# Substitutions in a minibinder against a LytTR family regulator

The target was a LytTR family transcriptional regulator from Periweissella cryptocerci, or possibly one domain of it.

Target sequence: MTALLRQKAKRAMQIEFKKDPALTEAEVAVDVRAQVETADTDRLMTYIGAFQTQNKVLLVNDRKRKVLVQVPEDEIISIEVQKDFITIVTKQNMYEERERLYKVLESLSPDKFIQVAKASVINLEYLKQIEVTRMGTTIAVLVNNQEVVVTRTYYKALKQRMGA

Starting binder sequence: GDYVLLKVDFENNTVEFKLDEEFLKKLAKAYGDVSLEDVKKELEYYAKLIRNAKSKKEFFEYVSQLLEFIGVFSEEIEEQ

Here is the predicted structure of the unmutated complex.
Amino acid sequence: MTALLRQKAKRAMQIEFKKDPALTEAEVAVDVRAQVETADTDRLMTYIGAFQTQNKVLLVNDRKRKVLVQVPEDEIISIEVQKDFITIVTKQNMYEERERLYKVLESLSPDKFIQVAKASVINLEYLKQIEVTRMGTTIAVLVNNQEVVVTRTYYKALKQRMGA
Amino acid sequence: GDYVLLKVDFENNTVEFKLDEEFLKKLAKAYGDVSLEDVKKELEYYAKLIRNAKSKKEFFEYVSQLLEFIGVFSEEIEEQ
Repeated sequence: MTALLRQKAKRAMQIEFKKDPALTEAEVAVDVRAQVETADTDRLMTYIGAFQTQNKVLLVNDRKRKVLVQVPEDEIISIEVQKDFITIVTKQNMYEERERLYKVLESLSPDKFIQVAKASVINLEYLKQIEVTRMGTTIAVLVNNQEVVVTRTYYKALKQRMGA
Repeated sequence: GDYVLLKVDFENNTVEFKLDEEFLKKLAKAYGDVSLEDVKKELEYYAKLIRNAKSKKEFFEYVSQLLEFIGVFSEEIEEQ
């Protein structure tokens, strides 16, 4: 029955998630099933094999060390504007680059990074706490204990992202 | 004031808040002078949702709802 139902839906590719407790947390197995092997299934398998499970990288011209550095996106905690340059804070380092915040944000994954103030972008994966004070100030506290004020313009966007 | 009234913890999936009378009064007024008891019940409703969240996605959704509820209280720093 299952194979027959898939044949009846052959115009659309069937994709199913299946839990497999024999795999480790980092492993993903992909099972490509077709009646016969064709050039199209070969291209599909090549496309899947080229799928990058690794990080997007940000190319940073680090003004302090005067080198070009590849900064993995998943290492970035926050990005802040400091006068004429941005400061990129990671789990282990801090980089400074003469660049516009919006250009850097455009190169990052939009589902992971959100602007919380005119001068501040955070990675939601590193959001530890949200605090609201008696005066009504909303503060994002990050895993490195950095505190970033969430301003009125960006409060609604933060709340909407969390609800998505 | 820098006194923290509400803290959402994403590592422990918890929310803590103080039932400050001034806080409750400001929320009640913002919603058309509803009773303080109704405001308290609404806050505890969100605390219950957050405490019982079964995934990070559910936790984020419930926090979003809480932030929407208290957003009328929020005074944000204006950007230049």

The site comprised a target strand from Lys128 to Thr133, the turn around Arg134, and a helical face bearing Tyr155, Lys159 and Met162. The binder's first strand paired with that strand, its third helix lay against the helical face, and its tail reached Lys118 and Thr151. The binder had 80 residues, so all higher residue numbers belong to the target.

All structures and changes in binding were computed, not measured. Each step added substitutions to the reference, the best design up to that point.

## Step 1: D2G+F60K

D2G+F60K probably made little difference to predicted binding. Position 2 had no lasting contact as either aspartate or glycine. Lys60 rested against target Met162 as Phe60 had, which suggests that the hydrocarbon part of lysine could stand in for the ring. The starting design remained the reference.

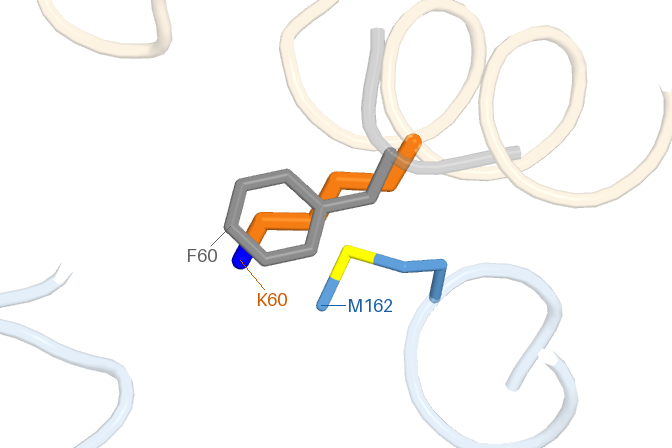
F60K beside target Met162, with the old side chain gray, the new one orange and the target residue blue. Here and below, any dashes link polar atoms that lie close in one sampled model; only those that persist from model to model count as bonds in the text.

## Step 2: N13M+E68D+G71E

The modelled interaction with the target benefited from N13M+E68D+G71E. In the third helix, Gly71 had only grazed Tyr155, whereas Glu71 lay against that ring and formed a salt bridge with Lys159. Asp68 kept the bridge that Glu68 had made to the same lysine, and position 13 stayed off the interface. Glu71 was the likeliest contributor, though it was not tested alone. All three substitutions were carried forward.

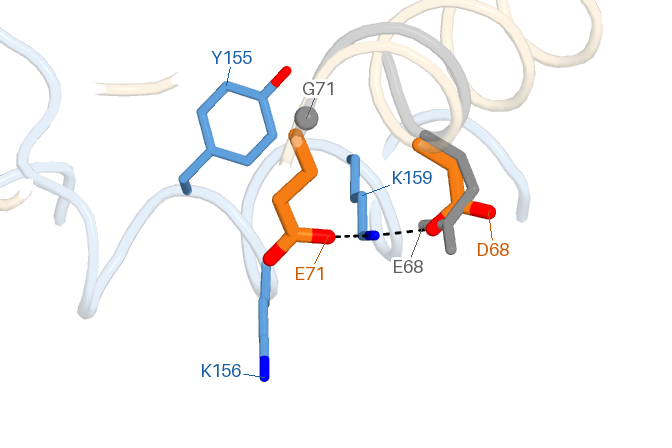
G71E and E68D with target Tyr155, Lys156 and Lys159.

## Step 3: D20A+V63G+E79D

The D20A+V63G+E79D variant was predicted to bind far less strongly than the reference and was dropped. Ala20 lost a faint contact with Arg134, Gly63 remained marginally in reach of Met162, and Asp79 preserved the hydrogen bonds to Lys118 and Thr151. These contacts did not explain so large a loss. One possibility is that the flexible glycine destabilized the third helix.

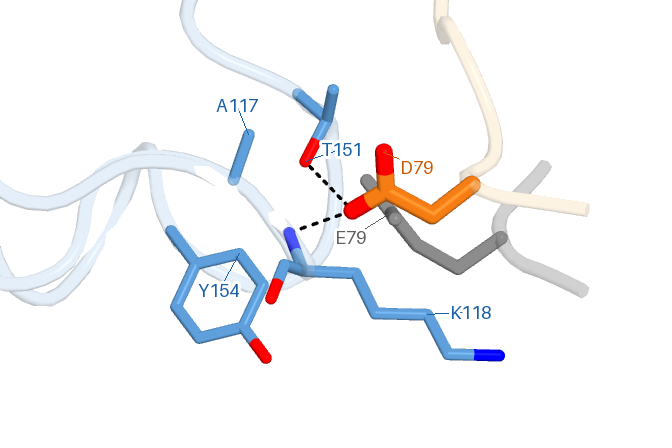
E79D with target Ala117, Lys118, Thr151 and Tyr154.

## Step 4: F73T

When F73T went into the binder, computed affinity fell. Phe73, at the end of the third helix, had covered target Val132, Arg134 and Gly136, while threonine merely skimmed Met135 and Gly136. Binder Leu67 also lost its packing against Ile130 and Tyr155. The small polar side chain apparently could not fill the ring's space, and a new salt bridge from Glu22 to Arg134 did not make up for it. Phe73 was kept.

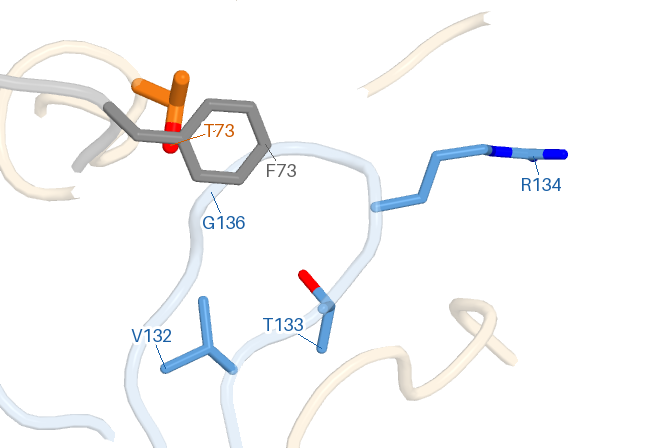
F73T with target Val132, Thr133, Arg134 and Gly136.

## Step 5: V8K+E75D

With V8K+E75D, predicted binding deteriorated sharply, and the pair was rejected. Val8 had been hydrogen bonded to Ile130, and Glu75 to Gly136, both backbone to backbone. The variant could not be placed reliably on the target, so its contacts were unknown. A charge beside hydrophobic Ile130 may have disrupted the strand pairing, but a cost from E75D could not be excluded.

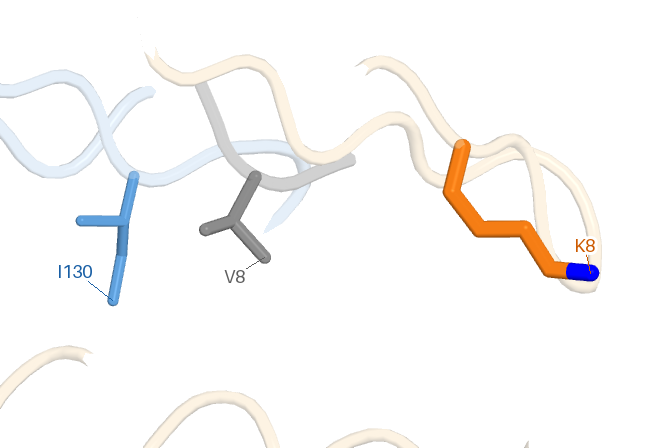
V8K beside target Ile130, with the variant laid onto the reference's pose.

## Step 6: F73L

The F73L variant was expected to associate with the target less readily than the reference. Leucine held none of the ring's contacts with Val132, Arg134 and Gly136, and binder Ser64, Leu67 and Asp68 each lost some packing. Together with the threonine result, this suggested that position 73 needed the reach or flat shape of phenylalanine, beyond hydrophobicity alone. Phe73 again stayed.

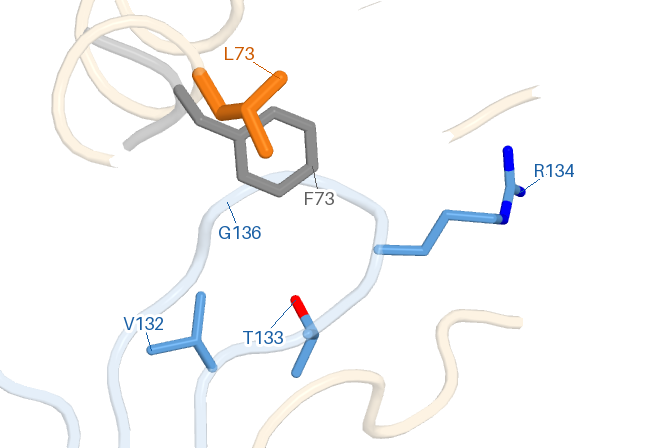
F73L with target Val132, Thr133, Arg134 and Gly136.

## Step 7: F60E+I70Y+E76R

F60E+I70Y+E76R probably impaired binding, according to the prediction. Glu60 still met Met162 and added a hydrogen bond to the Gly163 backbone, while the bulky Tyr70 only brushed Val132. Arg76 lost the contact that Glu76 had made with Arg152, plausibly through repulsion between like charges. Binder Leu67 also shifted its packing from Ile130 and Tyr155 to Met162. No single cause could be separated out, and none of the substitutions was kept.

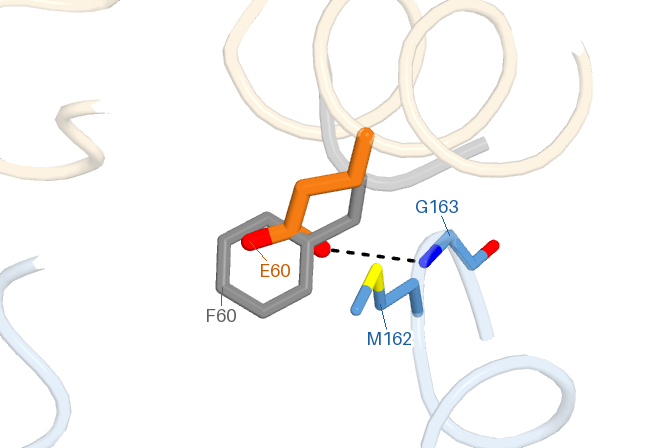
F60E with target Met162 and Gly163.

## Step 8: D20N+E71R+E79R

The computed interaction suffered badly with D20N+E71R+E79R. Arg71 stayed against Tyr155 but could not form the salt bridge to Lys159. Arg79 gave up the tail's hold on Lys118 and Thr151, and Asn20 lost a light contact with Arg134. Each replaced acid had faced a basic target residue, so the shift toward positive charge likely suited this surface poorly. The reference was unchanged.

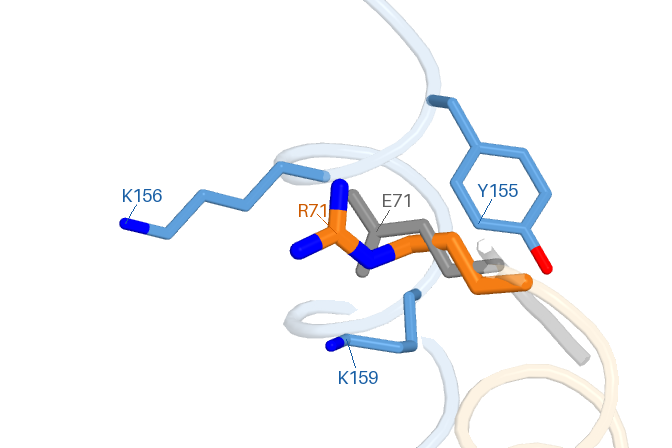
E71R with target Tyr155, Lys156 and Lys159.

## Step 9: D20F+D68N+E75R

In the model, the D20F+D68N+E75R variant seemed to bind less strongly than the reference, and it was set aside. Phe20 leaned on Arg134, and Arg75 reached Met135 while retaining the backbone bond to Gly136. Asn68, however, made a neutral hydrogen bond to Lys159 in place of a salt bridge. The loss of negative charge may have outweighed the added contacts.

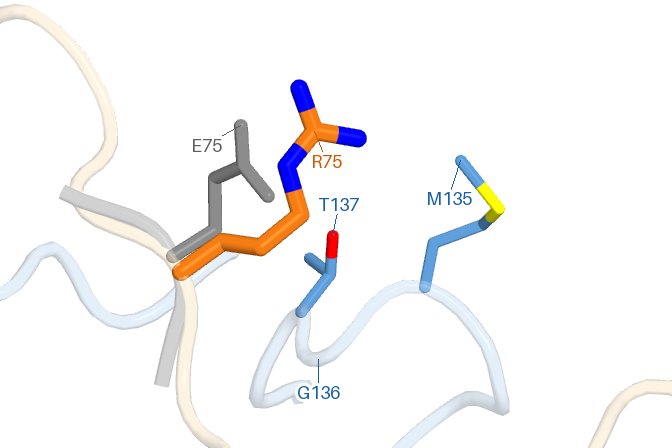
E75R with target Met135, Gly136 and Thr137.

## Step 10: D2H+K7I+F10L

Putting D2H+K7I+F10L into the binder lowered its predicted affinity. Phe10, just past the first strand, had spanned target Leu127 through Ile130 and reached Met162 on the helix. Leu10 retained only Leu127 and Lys128, and neighbouring Asp9 let go of Gln129. His2 lost a contact with Thr133, while Ile7 still lay across Gln129 and Glu131. The smaller side chain at position 10 was a plausible main cause, and the set was discarded.

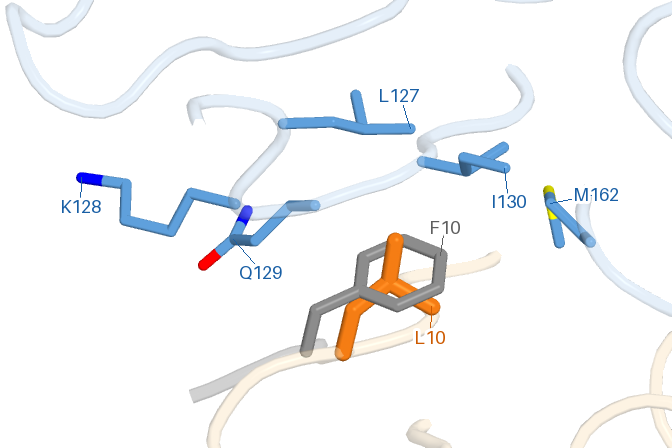
F10L with target Leu127, Lys128, Gln129, Ile130 and Met162.

## Step 11: V8I+F10Q+L67A

Relative to the reference, modelled binding deteriorated greatly with V8I+F10Q+L67A, which was not kept. No trustworthy bound arrangement emerged. In the reference, Val8, Phe10 and Leu67 had all converged on target Ile130, with Leu67 also touching Tyr155 and Lys159. Making position 10 polar while shortening position 67 may have emptied this hydrophobic patch, although the share of each substitution was unresolved.

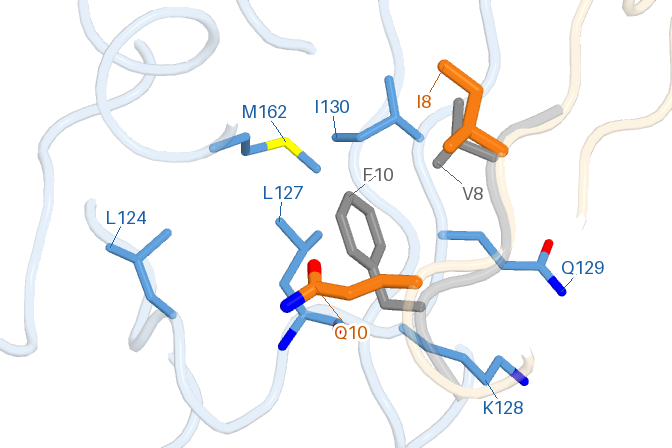
F10Q and V8I with target residues including Leu127, Ile130 and Met162.

## Step 12: K7R

The K7R variant was predicted to associate more readily than the reference. Lys7, on the first strand, had simply rested on target Gln129 and Glu131. Arginine kept that packing and added a hydrogen bond to Gln129 and a salt bridge to Glu131. Since the charge was unchanged, the gain presumably came from the longer reach and broad hydrogen-bonding end of arginine. K7R joined the reference.

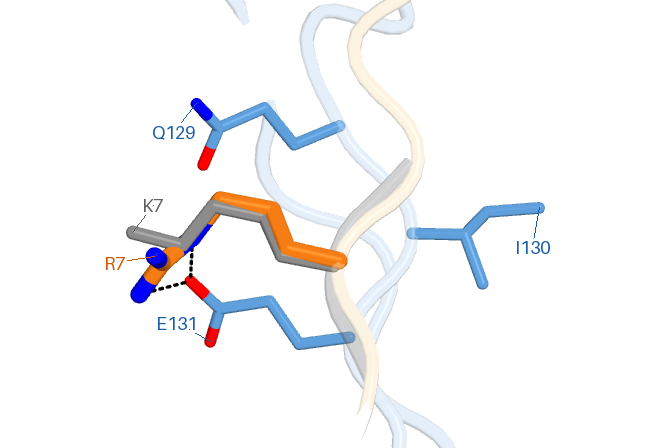
K7R with target Gln129, Ile130 and Glu131.

## Step 13: R7S+E71F

R7S+E71F was computed to impair binding severely. Serine scarcely reached the target strand and lost the bonds to Gln129 and Glu131. Phe71 lay against Arg152 and Tyr155 but forfeited the bridge to Lys159, and binder Ser64 lost its hold on the target helix. Aromatic packing apparently could not replace polar links removed from both strand and helix. Arg7 and Glu71 were retained.

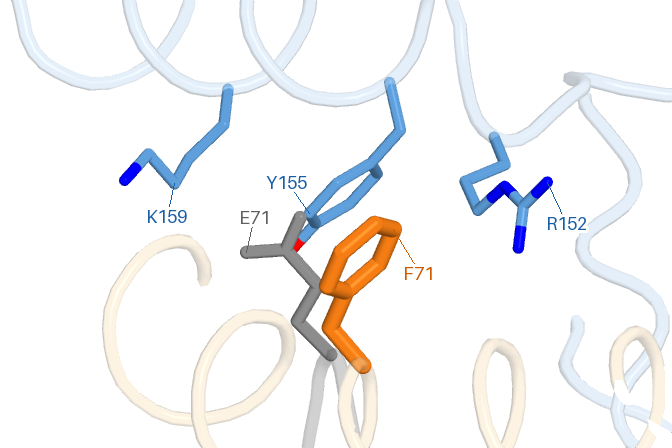
E71F with target Arg152, Tyr155 and Lys159.

## Step 14: L5I+F60K+I77V

The predicted interaction benefited from L5I+F60K+I77V, which became the reference. Ile5 preserved the backbone bond to Val132 and the contacts with Thr133 and Arg134, and Lys60 stayed on Met162. In the tail, Val77 touched Met135 and Gly136 instead of Val149 and Thr151, while Glu79 released Lys118. Binder Asp2 gained hydrogen bonds to Thr133 and the backbone of Arg134 and Met135. That indirect change may have helped, as the substituted residues offered no clear explanation.

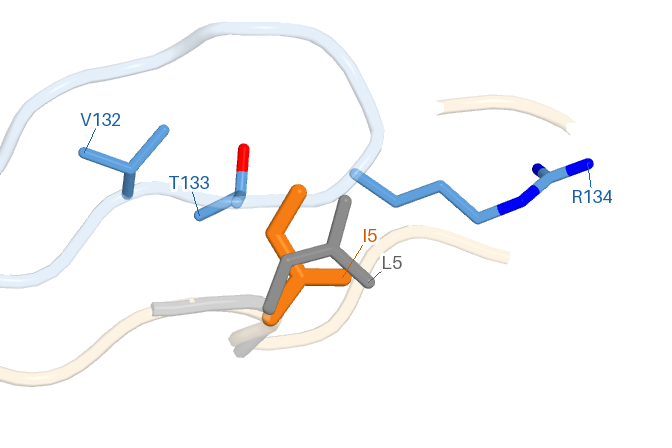
L5I with target Val132, Thr133 and Arg134.

## Step 15: E22Q

The E22Q variant seemed, by prediction, to bind about as strongly as the reference. Glu22, in the first helix, had lain against target Arg134, and glutamine formed a hydrogen bond to it. The new bond may have roughly balanced the lost charge attraction. The reference kept Glu22.

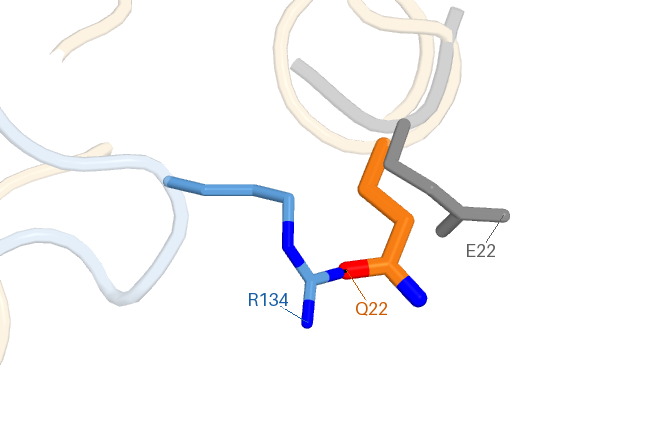
E22Q beside target Arg134.

## Step 16: V8I+S74I

When V8I+S74I went into the binder, expected affinity rose. Ile8 kept its backbone bond to Ile130 and added side-chain packing there, although Leu67 lost its own contact with that residue. Ile74 traded serine's hydrogen bond to Gly136 for contact with Val132 and Tyr155, retaining its backbone bond to Arg152. Glu79 also regained its bond to Lys118. Both isoleucines plausibly buried more hydrophobic surface, though neither was tested alone, and both were kept.

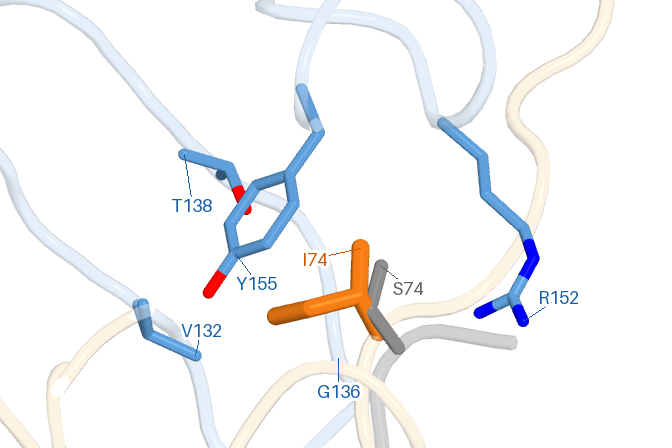
S74I with target Val132, Gly136, Thr138, Arg152 and Tyr155.

## The resulting design

The best design carried L5I+K7R+V8I+N13M+F60K+E68D+G71E+S74I+I77V and was predicted to bind far better than the starting binder.

Final sequence: GDYVILRIDFENMTVEFKLDEEFLKKLAKAYGDVSLEDVKKELEYYAKLIRNAKSKKEFKEYVSQLLDFIEVFIEEVEEQ

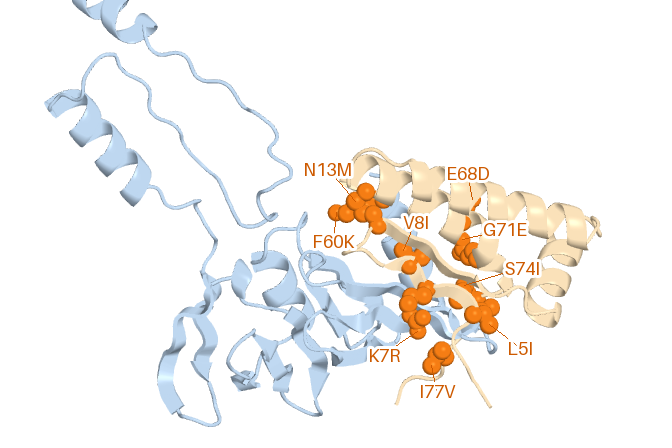
The final complex, with the target pale blue, the binder pale orange and side chains that differ from the start as orange spheres.

## What this target wants from a binder

The predictions favored backbone pairing along target Lys128 to Arg134, reinforced by binder Arg7 across Gln129 and Glu131. Beside it they favored hydrophobic side chains: Ile8 on Ile130, Leu67 on the target helix, and Ile74 between Val132 and Tyr155. Phenylalanine was preferred at position 73 and, on less direct evidence, at position 10. Acids suited the basic rim, with Asp68 and Glu71 facing Lys159 and Glu79 near Lys118. Position 60 tolerated lysine, and position 22 glutamine.

The predictions disfavored smaller side chains at position 73. Judging from combined substitutions, they also argued against shrinking positions 7, 10 or 67, placing lysine at position 8, introducing glycine at position 63, and neutralizing or reversing several rim acids together.